# Designing a minibinder for bacterial GDP-mannose pyrophosphatase

The target is bacterial GDP-mannose pyrophosphatase: MKQENEKEILYRGNYLQLVKKQNWEWVERVNCSGVVMMLGMTAERKVILVEQYRVSLGKNVIEFPAGLVGDQDKAENLETAARREFLEETGYTAERWTLLMDGPPSAGMSSETVSIFLAEALKKVGAGGGDESEKITVHEVELSQVEEWLWTRRREGTAVDPKVYSGLYFLLAAKEPAPA

The starting binder is: NKKENLLTIIEDIAKYFKRKYKKAGKDTDKFIDDFLDIVKEFVKDNNPDIEELKEKMEEKYDEYGTDDEDVREDAKLLMEFLLDAFEKNKKDKQ

Predicted structure:
Amino acid sequence: MKQENEKEILYRGNYLQLVKKQNWEWVERVNCSGVVMMLGMTAERKVILVEQYRVSLGKNVIEFPAGLVGDQDKAENLETAARREFLEETGYTAERWTLLMDGPPSAGMSSETVSIFLAEALKKVGAGGGDESEKITVHEVELSQVEEWLWTRRREGTAVDPKVYSGLYFLLAAKEPAPA
Amino acid sequence: NKKENLLTIIEDIAKYFKRKYKKAGKDTDKFIDDFLDIVKEFVKDNNPDIEELKEKMEEKYDEYGTDDEDVREDAKLLMEFLLDAFEKNKKDKQ
Repeated sequence: MKQENEKEILYRGNYLQLVKKQNWEWVERVNCSGVVMMLGMTAERKVILVEQYRVSLGKNVIEFPAGLVGDQDKAENLETAARREFLEETGYTAERWTLLMDGPPSAGMSSETVSIFLAEALKKVGAGGGDESEKITVHEVELSQVEEWLWTRRREGTAVDPKVYSGLYFLLAAKEPAPA
Repeated sequence: NKKENLLTIIEDIAKYFKRKYKKAGKDTDKFIDDFLDIVKEFVKDNNPDIEELKEKMEEKYDEYGTDDEDVREDAKLLMEFLLDAFEKNKKDKQ
């Protein structure tokens, strides 16, 4: 019947809603159409990461730059959101954008999917750091040192989003030029 | 093409500047709009005078006076980015 196959809203907050279909419950975002995550590396082979305080965790978290799609403009497409969020958070623009994949970051808890973009030919055009209500630290970390750097940050009590390692897989899989 | 990509990039940067420095006031908006106009002139001109565009850019940067050091640093980075983009296009038109 109609109700058995329709999503039911159990609670709706300003930013998230709890929904149910049949006997399954999950969380959805309100007023956005997706999430983008952006992988950028400079010509000097420095990986662009961000760090910010996450209230839900009570600690700083190291992540790839990421943001909501359509939370500011409902007509915004994925690549436009990726360009905007990357620039706002890191101060970098890029000449080329490639969608690498879509996937659920936590399929057991949420219907959210994350679209992962590769940003290439980076140029720094501002300091980044997010808006005035966000306190985002930009990290530029040499690719050859990033694993050790992440280990050090974790030992110091900083959380690292597991998607950092997923994104590093894509960046590390790039072939090096053949030796001369 | 590269000119249309540059226009897209500068429009993104203009939105970034205006949002980030909203409290810095109308001088920031005018500064960004002036830079955007110079880039649009560059994009529309099949044979632009790159030195003239660079002079216009530098003049607008010098006219832009702000006490906020963060805004000033971001504006300098933007100007350097645009000047570099104009030079690359000059080489590509050989």

Every structure and change in binding described here is a computational prediction, unconfirmed by measurement.

## Ile13 to Val, Asn46 to Gly and Phe81 to Tyr

Binder Ile13 rests on target Val125, Phe81 lies against target Thr93, Lys123 and Val125, and Asn46 sits in a loop without steady target contact. What happens when all three change?

The mutant is predicted to diminish binding, and no reliable pose emerges. Trimming Ile13 or adding a hydroxyl to Phe81 may disturb nonpolar packing, but the effects cannot be separated.

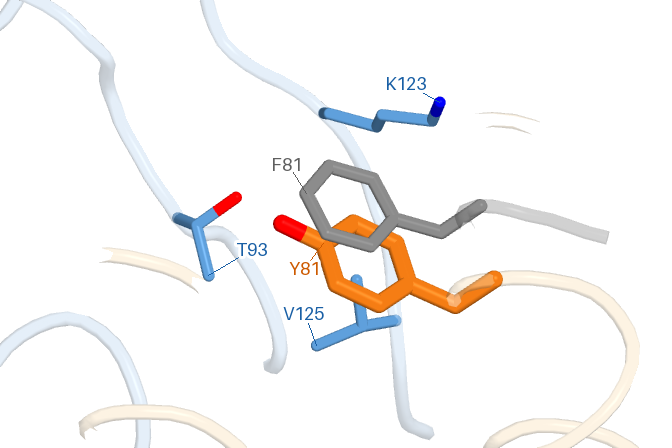
Binder Phe81 to Tyr beside target Thr93, Lys123 and Val125, with the old side chain gray, the new orange and target residues blue. Dashes in these pictures mark polar contacts in a single prediction; only those that persist from model to model count as bonds in the text.

## Arg19 to Lys

On binder helix 1, Arg19 forms a salt bridge with target Glu88, close to positively charged target Arg84. How does lysine compare?

Predicted binding is essentially unchanged, so the parent sequence stays. Lysine keeps both the bridge and the like-charged neighbor, suggesting either cation serves. Elsewhere, binder Tyr16 gains a hydrogen bond to the target backbone at Ala127, while binder Asn5 loses one at Glu95.

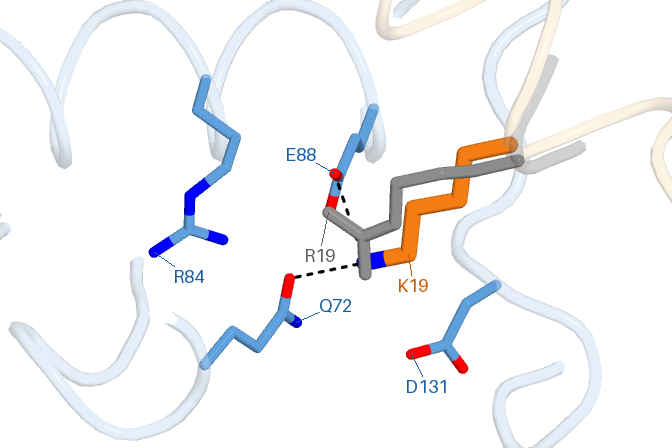
Binder Arg19 to Lys, with target Gln72, Arg84, Glu88 and Asp131.

## Ile9 to Thr

Binder Ile9, also on helix 1, leans on target Thr93. What does a smaller, polar threonine do here?

The modelled interaction gets weaker, and Ile9 stays. The mutant cannot be placed with confidence; perhaps threonine is too short to reach its partner.

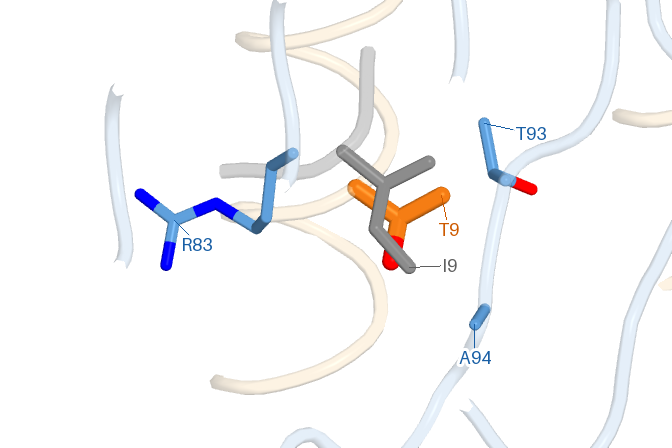
Binder Ile9 to Thr, with target Arg83, Thr93 and Ala94.

## Phe17 to Leu and Asp68 to Ser

In the binder, Phe17 only grazes target Val125, and loop residue Asp68 has no lasting target contact. What comes of changing both?

Together they are predicted to boost binding, and both enter the parent sequence. Neither new residue holds on to the target. Binder Tyr16 and Lys20 even lose hydrogen bonds to the backbone of target Gly128, and binder Asp74 eases off target Gly126, so the contacts do not explain the gain.

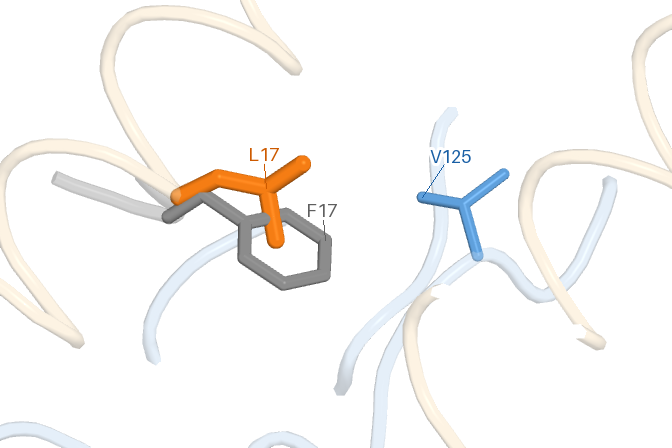
Binder Phe17 to Leu, with target Val125.

## Ile9 to Gln

Binder Ile9 now touches target Thr93 and Glu95. How does a longer polar side chain fare?

The modelled interaction gets stronger, and Gln9 is carried forward. It hydrogen-bonds to target Thr93 while still lying against Glu95. Glutamine probably combines the reach that threonine lacks with a polar tip that isoleucine cannot offer.

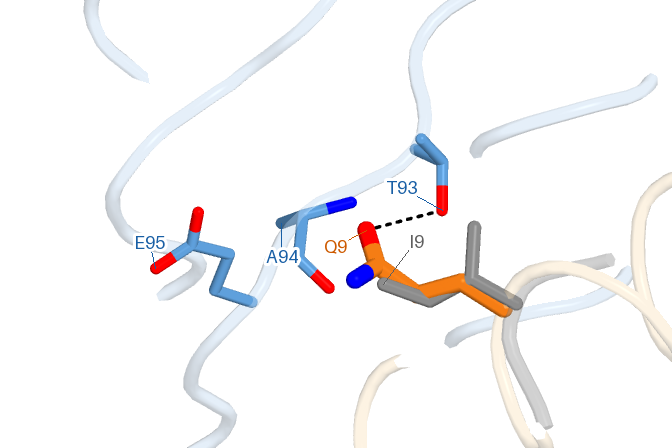
Binder Ile9 to Gln, with target Thr93, Ala94 and Glu95.

## Ile13 to Phe, Leu77 to Lys and Phe81 to Glu

These binder residues all meet target Val125; Leu77 also covers target Gly126, and Phe81 target Thr93 and Lys123. What if this cluster takes on a new ring and two charges?

This is predicted to diminish binding sharply, and the mutant is dropped. It has no dependable pose. Burying charges against valine is probably costly, though crowding by Phe13 could also contribute.

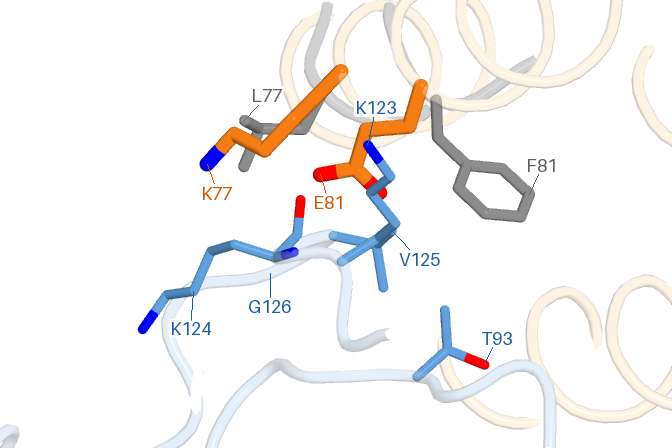
Binder Phe81 to Glu and Leu77 to Lys, laid onto the parent's pose, with target Thr93, Lys123, Lys124, Val125 and Gly126.

## Lys88 to Thr

Binder Lys88, on helix 4, starts out near target Lys123 but has no steady contact in the current parent sequence. Does removing its charge matter?

The modelled interaction hardly moves, and Lys88 remains. Threonine finds no partner either, which may be why the swap is neutral.

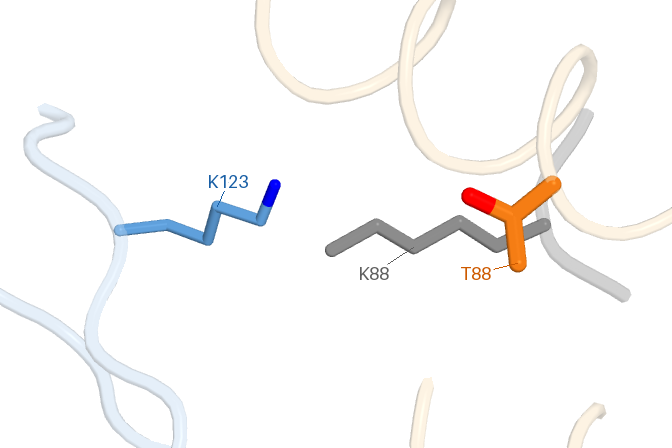
Binder Lys88 to Thr, with target Lys123.

## Leu77 to Asn and Phe81 to Trp

Binder Leu77 covers target Val125 and Gly126, while Phe81 spans target Thr93, Lys123 and Val125. What do a small amide and a larger ring make of this patch?

The modelled interaction gets much weaker, so neither is kept. No trustworthy pose is found. Asparagine may give up nonpolar contact and tryptophan may be too bulky, but neither is tested alone.

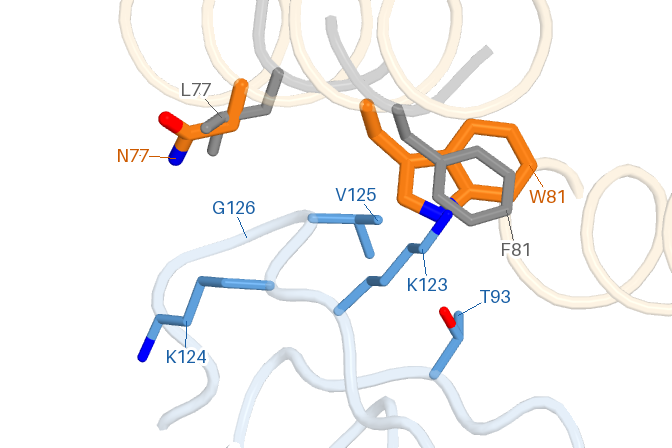
Binder Phe81 to Trp and Leu77 to Asn, with target Thr93, Lys123, Lys124, Val125 and Gly126.

## Asp74 to Leu

On binder helix 4, Asp74 now just brushes target Gly126. What follows if it becomes hydrophobic?

Leucine is predicted to diminish binding greatly and is discarded. The pose becomes uncertain, which so slight a contact does not explain. This position may prefer a polar group near water and the target backbone.

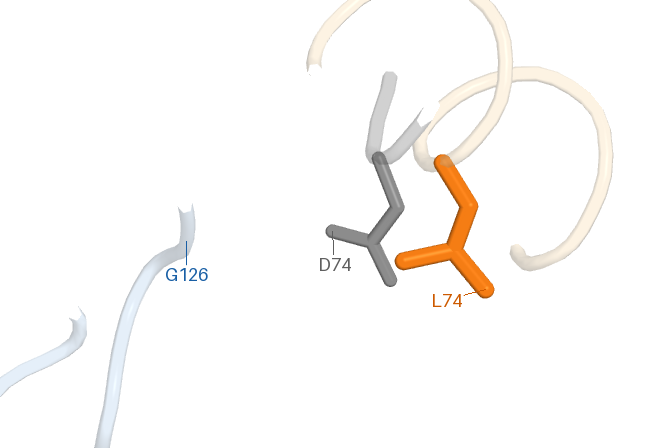
Binder Asp74 to Leu, with target Gly126.

## Glu55 to Lys, Tyr64 to Phe and Leu77 to Gln

Glu55 and Tyr64, on binder helix 3, make no consistent target contact, whereas Leu77 sits on target Val125 and Gly126. Which way does this combination go?

Toward a far weaker modelled interaction, so the parent sequence stands. No clear pose forms. Every mutant with a polar residue at binder position 77 fares badly, hinting that leucine matters, although each carries other mutations.

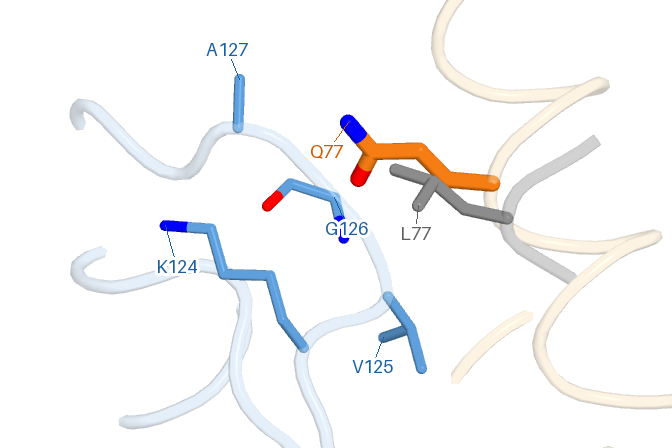
Binder Leu77 to Gln, with target Lys124, Val125, Gly126 and Ala127.

## Lys2 to Arg, Asn5 to Arg and Lys93 to Glu

Binder Asn5 touches target Glu95 and hydrogen-bonds to its backbone; binder Lys2 and Lys93 have no regular partner on the target. What does reworking both ends of the chain do?

It is predicted to boost binding, and all three mutations join the parent sequence. Arg2 forms a salt bridge with target Glu95, Arg5 lies against that residue without the backbone bond, and Glu93 stays unengaged. Long, positive side chains plausibly suit this acidic spot, though no single mutation can take the credit.

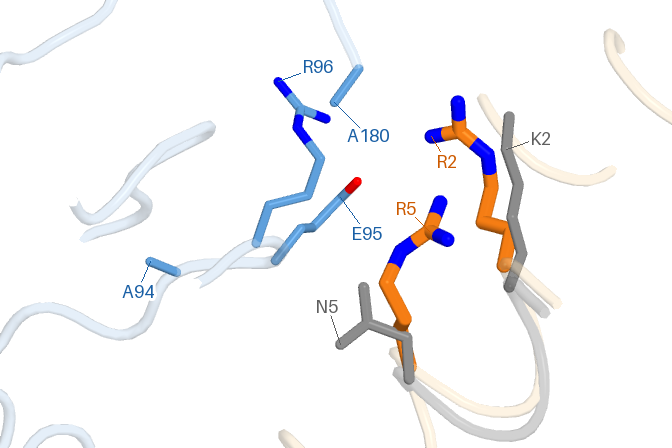
Binder Asn5 to Arg and Lys2 to Arg, with target Ala94, Glu95, Arg96 and Ala180.

## Asp84 to Glu

Asp84, on binder helix 4, makes a salt bridge with target Lys123. Does the length of the acid count?

Predicted binding stays about level, and Asp84 is retained. Glutamate makes the same bridge, presumably because the flexible lysine accommodates either length. Binder Lys88 no longer sits near target Lys123, to no evident benefit.

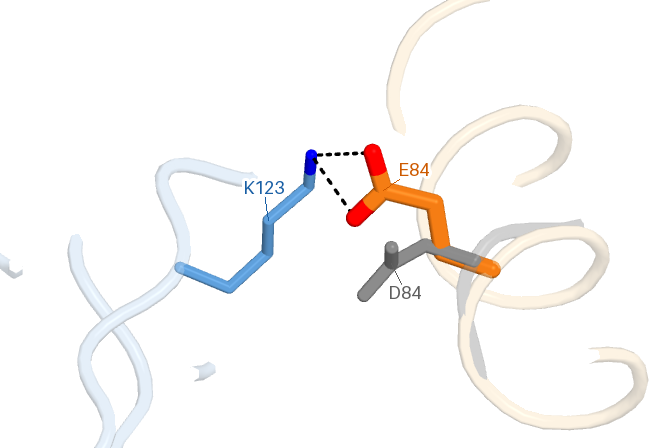
Binder Asp84 to Glu, with target Lys123.

## Phe81 to Asn

The ring of binder Phe81 lies across target Thr93, Lys123 and Val125. What happens when it alone is traded for a small amide?

The modelled interaction gets far weaker, so Phe81 stays. Asn81 touches target Val125 and hydrogen-bonds to its backbone, but the pose shifts. Binder Gln9, Leu78 and Leu82 settle against target Thr93, Val125 and Lys123 respectively, while binder Leu77 leaves its patch and Arg2 loses its salt bridge. The ring seems to seat the binder in a way these new contacts cannot replace.

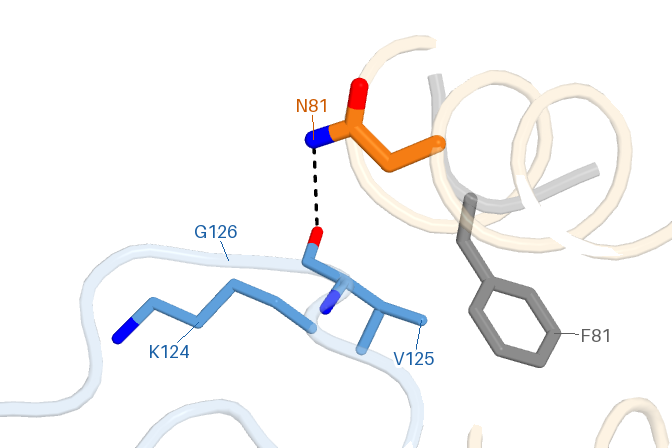
Binder Phe81 to Asn, with the parent laid onto the mutant's pose beside target Lys124, Val125 and Gly126.

## Phe35 to Val

Phe35, on binder helix 2, has no steady contact with the target. What, if anything, does shrinking it change?

Valine is predicted to boost binding and enters the parent sequence. It makes no steady target contact either, so the interface offers no explanation; the binder's own helices may fit together differently.

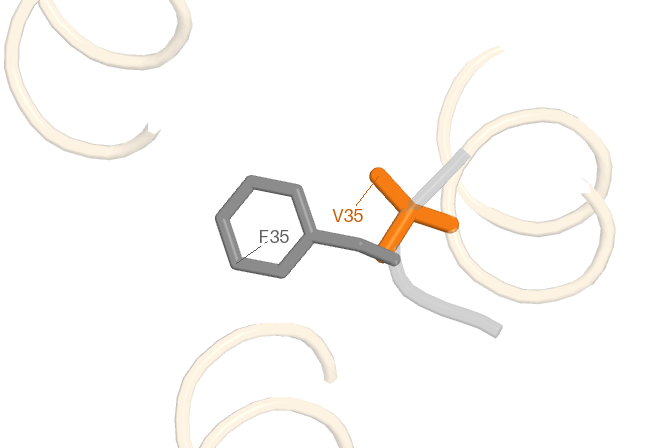
Binder Phe35 to Val, with no target residue close enough to draw.

## Gln9 to Met

Binder Gln9 hydrogen-bonds to target Thr93 and the backbone of Ala94, and rests on Glu95. How does methionine, similar in length but nonpolar, compare?

It is predicted to diminish binding severely, and Gln9 is kept. Methionine nestles against target Thr93, Ala94, Glu95 and Lys123, but the hydrogen bonds vanish. Binder Phe81 also loses touch with target Thr93, and binder Lys88 loses a salt bridge it now makes with target Glu95. Broader packing apparently cannot substitute for a well-placed amide.

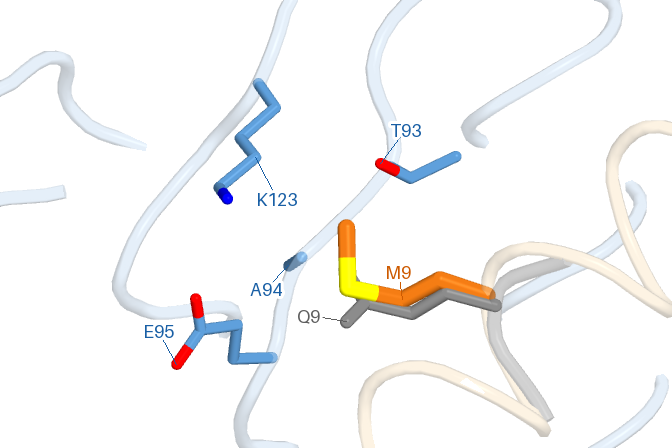
Binder Gln9 to Met, with target Thr93, Ala94, Glu95 and Lys123.

## What this target wants from a binder

The best design carries Lys2 to Arg, Asn5 to Arg, Ile9 to Gln, Phe17 to Leu, Phe35 to Val, Asp68 to Ser and Lys93 to Glu: NRKERLLTQIEDIAKYLKRKYKKAGKDTDKFIDDVLDIVKEFVKDNNPDIEELKEKMEEKYDEYGTDSEDVREDAKLLMEFLLDAFEKNKKDEQ

Its interface is confidently modelled, and its predicted binding is far stronger than at the start.

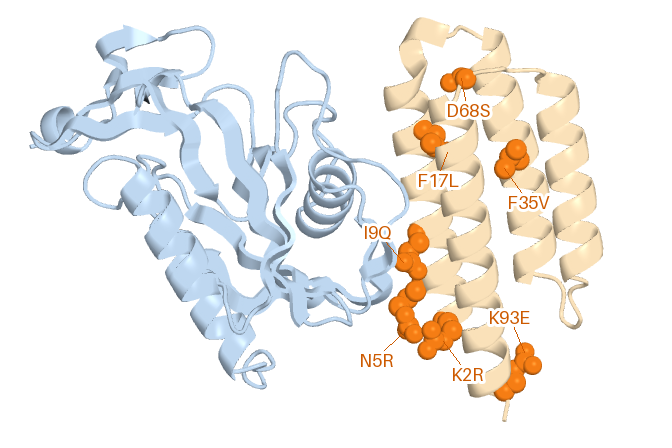
The whole final complex, with the target pale blue, the binder pale orange and side chains that differ from the start as orange spheres.

The predictions favor a nonpolar center on binder helices 1 and 4, with Ile13, Leu77 and Phe81 gathered around target Val125, and binder Tyr16 against target Leu87 and Glu88. Beside it, they favor glutamine at binder position 9, long enough to hydrogen-bond with target Thr93 and Ala94.

Around the rim, the favored design pairs opposite charges: binder Arg2, Arg5 and Lys88 with target Glu95, binder Asp12 with target Arg83, binder Arg19 with target Glu88, and binder Asp84 with target Lys123. Lysine at binder position 19 or glutamate at 84 does about as well.

In the binder, the predictions disfavor threonine or methionine at 9, leucine at 74 and asparagine at 81, and, less certainly, polar residues at 77 and other replacements at 13 or 81. They also reward some mutations away from the interface, such as valine at 35, for reasons the contacts do not reveal.